# Antibody side chains against a thioredoxin-like protein

A loop tryptophan, flanked by tyrosines and lying near an acidic helical stretch, was the most distinctive residue of this site. The target was a thioredoxin-like fold domain-containing protein from Eubacteriales, and the binder was an antibody Fv. All structures and binding effects described here were computed, not measured.

Target sequence: MKEILMMKLESCPYCHQALDMMEELKREQPEYKNIPVKMVNEDEDTELSESLDYWYVPTFYVDGKKLHEGVPTKEKIKKVFEGALKE

Starting design: VH: EVQLVQSGAEVKKPGSSVKVSCKASGGTFIKNPISWVRQAPGQGLEWMGGIFLLFGALNYAQKFQGRVTITADESTSTAYMELSSLRSEDTAVYYCARLDPELGFRTSWGQGTLVTVSS VL: NFMLTQPHSVSESPGKTVTISCTRSSGYILRKFLYWYQQRPGSAPTTVIYRGDKRPSGVPDRFSGSIDSSSNSASLTISGLKTEDEADYYCQSIRPNIAYAVFGGGTKLTVL

In silico complex, binder last:
Amino acid sequence: MKEILMMKLESCPYCHQALDMMEELKREQPEYKNIPVKMVNEDEDTELSESLDYWYVPTFYVDGKKLHEGVPTKEKIKKVFEGALKE
Amino acid sequence: EVQLVQSGAEVKKPGSSVKVSCKASGGTFIKNPISWVRQAPGQGLEWMGGIFLLFGALNYAQKFQGRVTITADESTSTAYMELSSLRSEDTAVYYCARLDPELGFRTSWGQGTLVTVSS
Amino acid sequence: NFMLTQPHSVSESPGKTVTISCTRSSGYILRKFLYWYQQRPGSAPTTVIYRGDKRPSGVPDRFSGSIDSSSNSASLTISGLKTEDEADYYCQSIRPNIAYAVFGGGTKLTVL
Repeated sequence: MKEILMMKLESCPYCHQALDMMEELKREQPEYKNIPVKMVNEDEDTELSESLDYWYVPTFYVDGKKLHEGVPTKEKIKKVFEGALKE
Repeated sequence: EVQLVQSGAEVKKPGSSVKVSCKASGGTFIKNPISWVRQAPGQGLEWMGGIFLLFGALNYAQKFQGRVTITADESTSTAYMELSSLRSEDTAVYYCARLDPELGFRTSWGQGTLVTVSS
Repeated sequence: NFMLTQPHSVSESPGKTVTISCTRSSGYILRKFLYWYQQRPGSAPTTVIYRGDKRPSGVPDRFSGSIDSSSNSASLTISGLKTEDEADYYCQSIRPNIAYAVFGGGTKLTVL
């Protein structure tokens, strides 16, 4: 299983919505609890943020590949978890 | 090619309201964030608020919270800014500005709308 | 909540180079969300730098933008100054997907 990188911003309500959806998904499918998630506020790690090709938050990367950018849905966040479970 | 055309100048009495329109052409309206910015005579640019329909985002500067209302009509590609309880210090040029993802996230400005608040 | 601070005015002679600073009070400046505008008297602002260091078509290459992470500031540099460069200049930080922006206080550039 692979690490998820989440780029976020504390003042962004969609980032908070994505976090809530992640917790809901973990309650529904316990195997998601084992997936490591690195959460980075974009304005607190500018070197990382400037190195990544994204415009909107929240944005999710797995193995350097962007799996989601923008308005979250539970369905889209589930696909991010499934992407991290793949070998 | 991208144009923002604002409604004409207005003269208002203190205590009244004004509603300024900003009609956008080009691009896909829902995908283009729009801001409202004002400038009183001899003063700097002051951000009032913004709207971004794709994200359902609406935000106001704290100074204007409670007096400003920003709306958009996708069917006419028009954004609106309404400022209530007008005072003489609200005399300013009001601009709309649009961020255009298809132009690499470059900003375009409307021509400005002069609102004069006088007794 | 943060502020962008610019000098109130700067001046320099034609042919010389001027740099206008824009310092963020809290959190870090991100190049992709930093913009510069020029405003001549009686006119709407126009974009001279977008996304920290990019020029729209029609803006001369003597205009450039940069970010200094150590001082948490952005700079607009105008080389080969011309009298038509005399204007007010504003920096702006945006965050589009939350419909939010902050302007600097503006800088009056005088070309003497």

Numbering runs sequentially along each chain, and binder residues are labelled heavy or light. The starting design was the first running best, and swaps were carried forward only when they raised predicted affinity.

1. Heavy F52P left predicted affinity about the same. In CDR-H2, heavy Phe52 had rested against target Tyr56, whereas proline found no lasting contact. Heavy Phe105 now reached that tyrosine, which may have compensated.

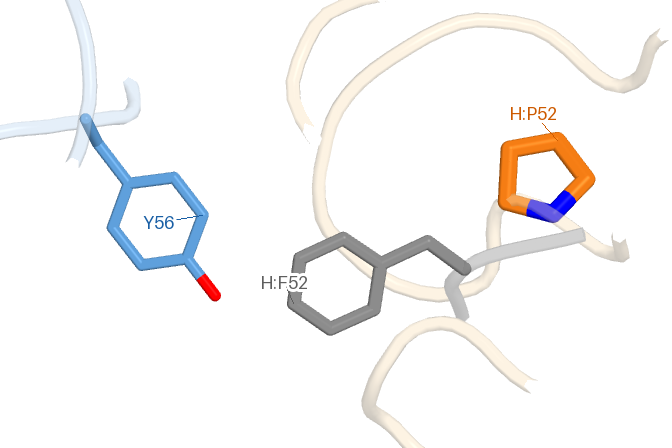
Heavy F52P is shown beside target Tyr56, with the old side chain gray, the new one orange and the target blue. Dashes in these pictures mark polar contacts in a single prediction; the description keeps to bonds found in a majority of the models.

2. With heavy E102D, predicted affinity hardly moved. The swap shortened a CDR-H3 side chain while keeping its charge, and neither version held steadily to the target.

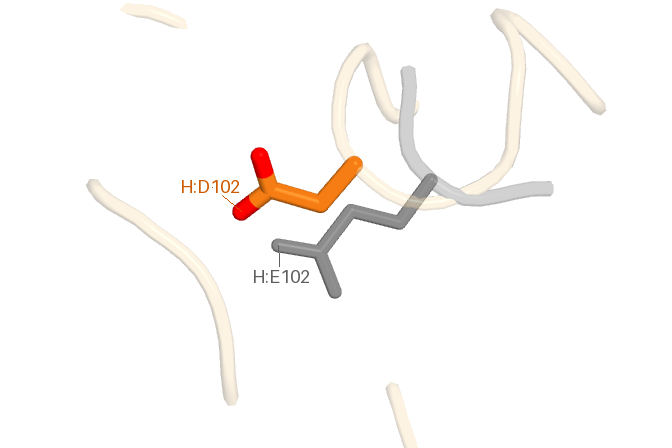
Heavy E102D is shown with no target residue near enough to draw.

3. Heavy F105W with light K32V lowered predicted affinity. Both original residues had packed against target Trp55, and light Lys32 in CDR-L1 had hydrogen-bonded to the backbone of target Ser49 and Tyr54. The variant could not be placed reliably. Valine cannot make those bonds, and tryptophan may have crowded CDR-H3, but either swap could have been responsible.

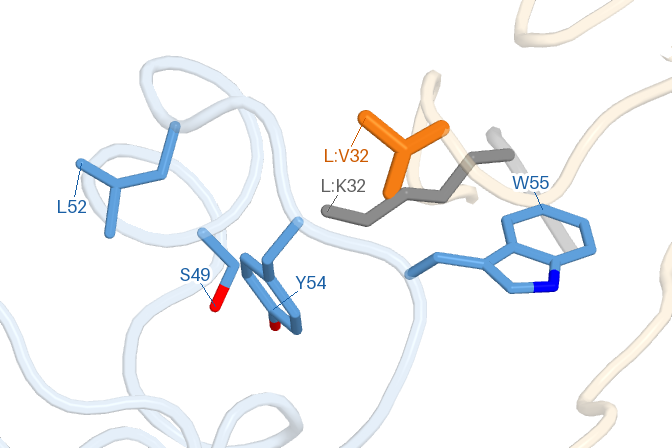
Light K32V is shown with target Ser49, Leu52, Tyr54 and Trp55.

4. Predicted affinity held level after light R31N. This CDR-L1 position lost its salt bridge to target Glu50 but still bonded to that residue through its own backbone, suggesting that the charge was dispensable.

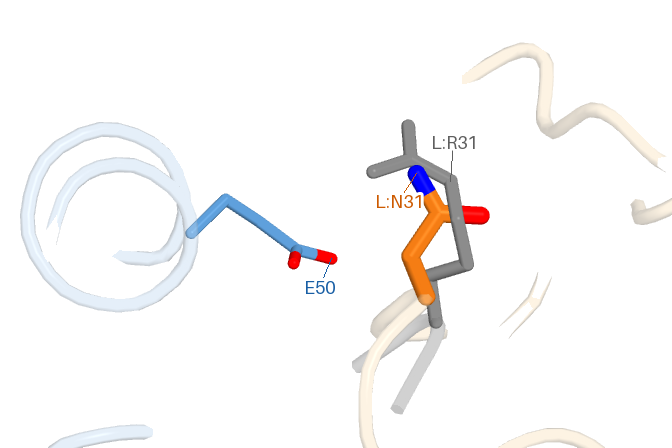
Light R31N appears beside target Glu50.

5. Pairing heavy F55L with light R95D gave far lower predicted affinity. Heavy Phe55 in CDR-H2 had covered target Tyr14, Tyr56, Gly70 and Val71. Light Arg95 in CDR-L3 had touched target Leu9, formed a salt bridge with Glu42 and bonded to the Trp55 backbone. No dependable binding geometry emerged, so repulsion between the new aspartate and target Glu42 remained only a plausible cause.

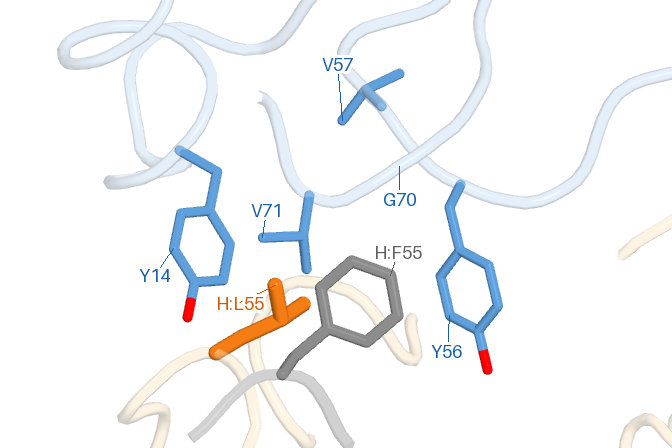
Heavy F55L is shown among target Tyr14, Tyr56, Val57, Gly70 and Val71.

6. Light F33H lowered predicted affinity. The CDR-L1 phenylalanine had lain against target Trp55, while the smaller, more polar histidine kept no regular contact. Light Lys32 also slipped off that tryptophan, so poorer burial of its ring probably contributed.

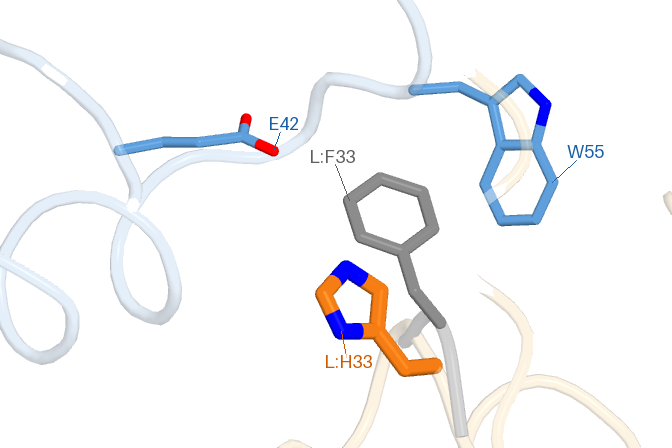
Light F33H appears with target Glu42 and Trp55.

7. For heavy F55L with heavy F105I, predicted affinity was lower. Heavy Leu55 kept the backbone bond to target Tyr14 but packed only against Tyr56, and heavy Ile105 in CDR-H3 lost hold of target Trp55. Branched side chains seemed to cover less of this surface than flat rings, though the swaps' effects could not be separated.

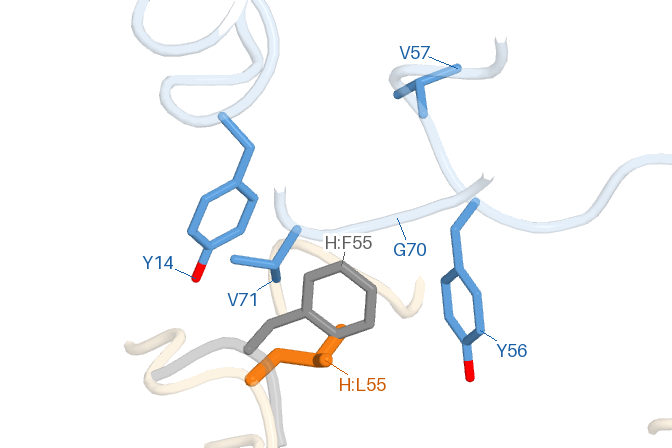
Heavy F55L is drawn against target Tyr14, Tyr56, Val57, Gly70 and Val71.

8. Light K32R with light R95H brought predicted affinity down. The original residues had bonded to the target backbone around Trp55, and the variant's placement was too uncertain to show what survived. A shorter, mostly neutral histidine would probably struggle to replace the salt bridge to target Glu42, while arginine might fit poorly in lysine's place.

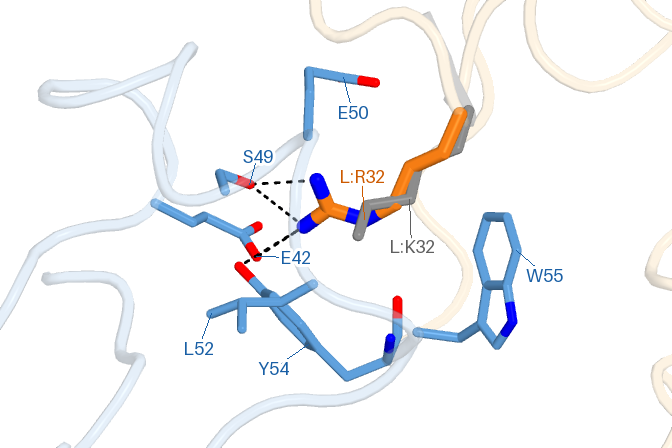
Light K32R is shown near target Ser49, Glu50, Tyr54 and Trp55.

9. Heavy G104E raised predicted affinity, and this variant became the running best. Neither residue engaged the target steadily, so the contacts did not explain the gain. Replacing a flexible glycine may have restrained CDR-H3 in a useful shape.

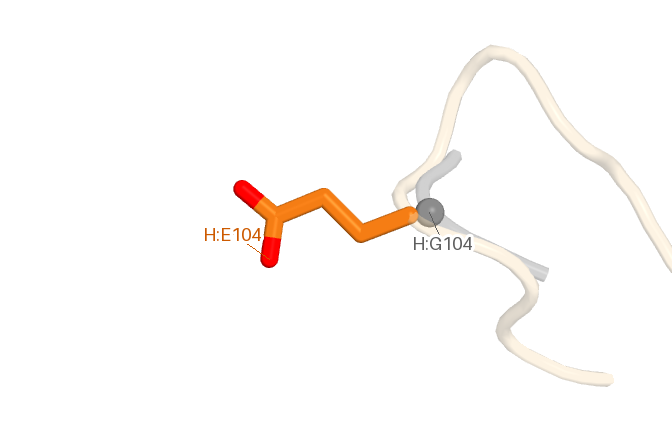
Heavy G104E appears with no target residue within drawing distance.

10. Light N97Q with light I98T made little difference to predicted affinity. In CDR-L3, the longer amide preserved both the packing against target Tyr56 and the bond to the Val57 backbone. Threonine gave up isoleucine's contact with target Cys12, at no evident net cost.

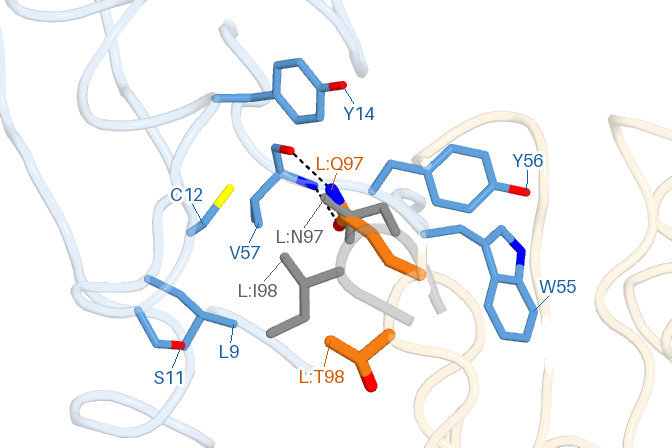
Light N97Q and I98T are shown near target Cys12, Tyr56 and Val57.

11. Predicted affinity fell with light F33Y. Tyrosine stayed against target Trp55 and added hydrogen bonds to its backbone and to target Glu42. Elsewhere, light Arg24 and Tyr28 lost their bonds to target Asp43, but that had happened harmlessly in variant 10. The contacts gave no clear explanation; perhaps burying the hydroxyl cost more than its bonds repaid.

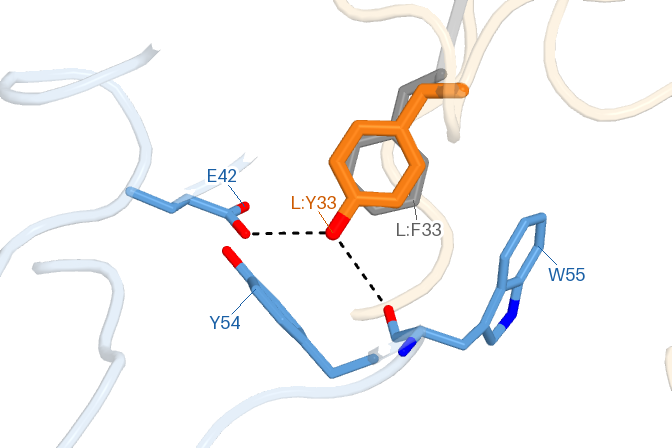
Light F33Y appears with target Glu42, Tyr54 and Trp55.

12. Light L30N left predicted affinity essentially unchanged. The CDR-L1 leucine had leaned on target Glu42, Thr46 and Glu50, whereas asparagine hydrogen-bonded to target Ser49. Light Lys32 gained bonds to the target backbone as contacts with target Asp43 disappeared, apparently an even trade.

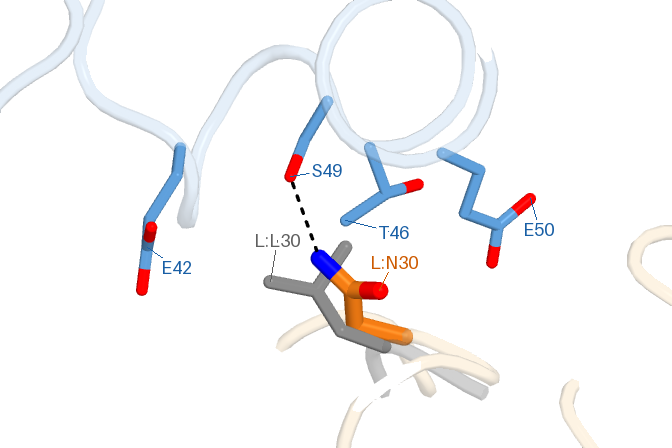
Light L30N is shown along target Glu42, Thr46, Ser49 and Glu50.

13. Together, light I29T and light K32I lowered predicted affinity. Light position 29 only grazed the target before and after. Light Lys32 had packed against target Tyr54 and bonded to its backbone, while isoleucine merely brushed target Glu50 and Tyr54. Losing the amine was the likelier cause, though it was not tested alone.

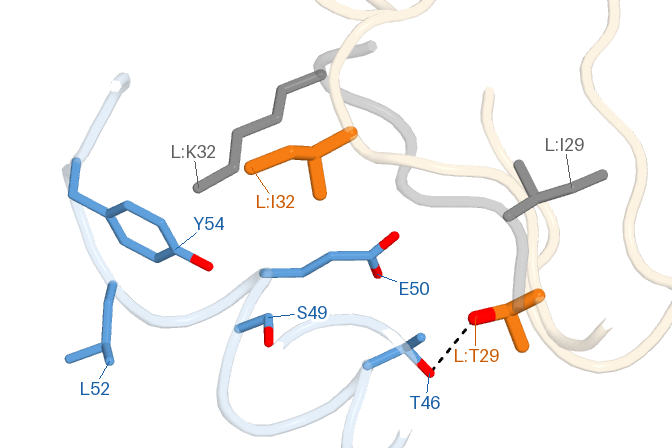
Light K32I and I29T appear near target Thr46, Glu50 and Tyr54.

14. Light L30N with light I98T gave higher predicted affinity, and both joined heavy G104E in the running best. Asparagine again exchanged leucine's packing for a bond to target Ser49, while threonine left target Cys12 and skimmed Leu9 and Ser11. Light Lys32 gained a bond to the target Leu52 backbone, and heavy Leu54 reached target Val71. Each swap had appeared in a neutral variant, so the benefit may have depended on the combination.

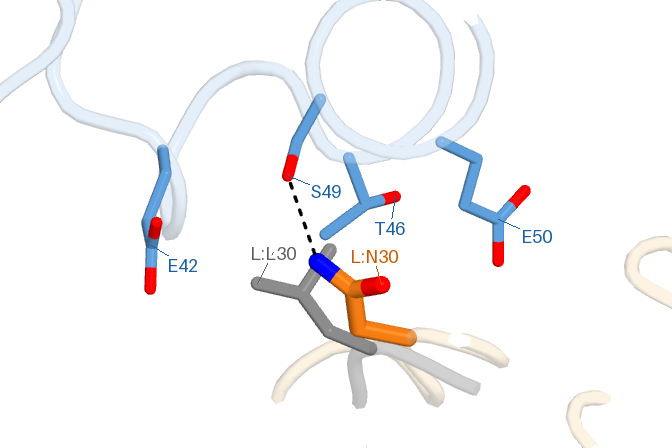
Light L30N is drawn beside target Glu42, Thr46, Ser49 and Glu50.

15. After heavy L54F and light Y28F, predicted affinity was lower. In CDR-H2, the bulkier ring only grazed target Val71, where leucine had packed. In CDR-L1, light position 28 kept its contact with target Thr46 despite losing its hydroxyl. A poorer fit at heavy position 54 was a possible cause, but neither swap was isolated.

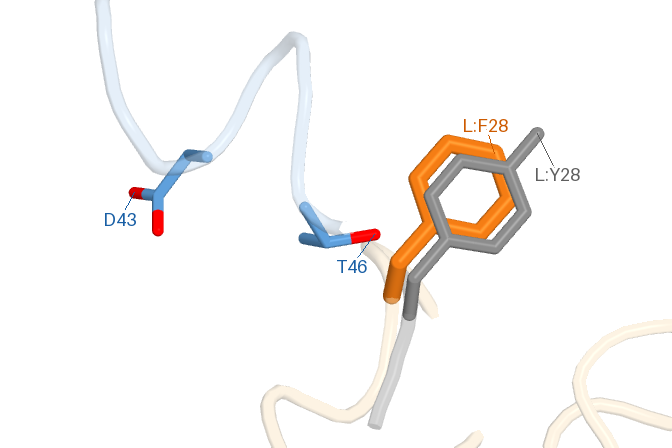
Light Y28F is shown with target Asp43 and Thr46.

16. Light N30L with light K32R sent predicted affinity far lower. Leucine recovered its old packing but surrendered the bond to target Ser49. Arginine gained a bond to that serine and a salt bridge with target Glu50, yet lost lysine's bond to the target Leu52 backbone. These contacts did not account for so large a drop, although lysine's compact amine may have suited the cluster of backbone carbonyls better.

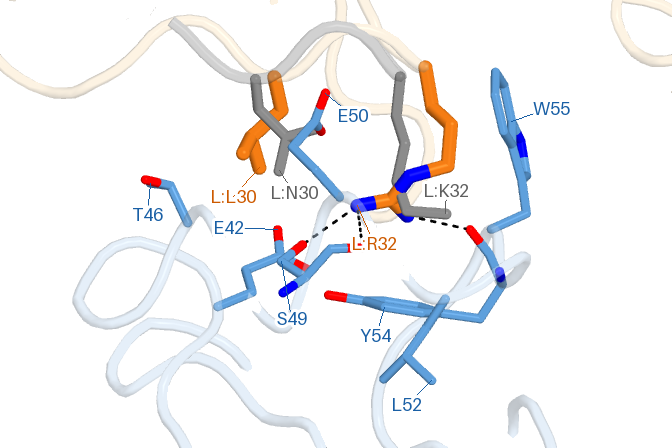
Light K32R and N30L appear near target Ser49, Glu50, Leu52 and Tyr54.

17. Predicted affinity rose with light N97Q and light A99M, and both entered the running best. Glutamine retained the contact with target Tyr56 and the bond to the Val57 backbone, though it no longer packed against that valine. Neither alanine nor methionine held the target steadily. Light Asn30 now touched target Thr46 and light Phe33 touched target Glu42, suggesting an indirect adjustment that could not be credited to either CDR-L3 swap alone.

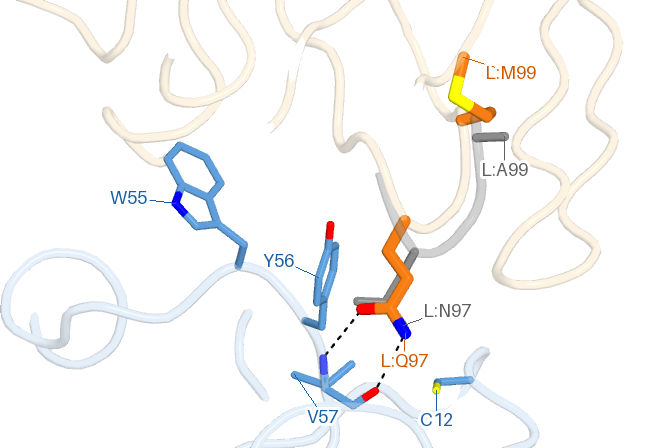
Light N97Q and A99M are shown with target Cys12, Trp55, Tyr56 and Val57.

Variant 17 was the best overall, with far higher predicted affinity than the start and a confidently modelled interface. It carried heavy G104E and light L30N, N97Q, I98T and A99M.

Final design: VH: EVQLVQSGAEVKKPGSSVKVSCKASGGTFIKNPISWVRQAPGQGLEWMGGIFLLFGALNYAQKFQGRVTITADESTSTAYMELSSLRSEDTAVYYCARLDPELEFRTSWGQGTLVTVSS VL: NFMLTQPHSVSESPGKTVTISCTRSSGYINRKFLYWYQQRPGSAPTTVIYRGDKRPSGVPDRFSGSIDSSSNSASLTISGLKTEDEADYYCQSIRPQTMYAVFGGGTKLTVL

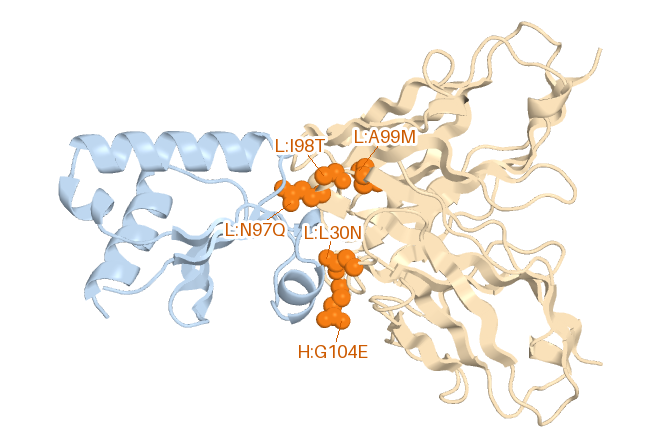
The final complex is shown with the target pale blue, the binder pale orange and the side chains that differ from the start as orange spheres.

The predictions favored aromatic cover for the target's aromatic loop: light Phe33 and heavy Phe105 against target Trp55, and heavy Phe55 across target Tyr14, Tyr56 and Val71. Around that core they favored well-placed hydrogen-bond donors, with light Lys32 reaching the backbone of target Ser49, Leu52 and Tyr54, and light Arg95 holding target Glu42 and the Trp55 backbone. Amides suited light positions 30 and 97, facing target Ser49 and Val57, and glutamate was preferred to glycine at heavy position 104 despite having no steady target contact.

They argued against histidine or tyrosine at light position 33. On the weaker evidence of paired swaps, they also argued against replacing light Lys32, light Arg95, heavy Phe55 or heavy Phe105. Salt bridges to target Asp43 and Glu50 appeared optional, so adding charge pairs along the acidic stretch was no dependable route to higher predicted affinity.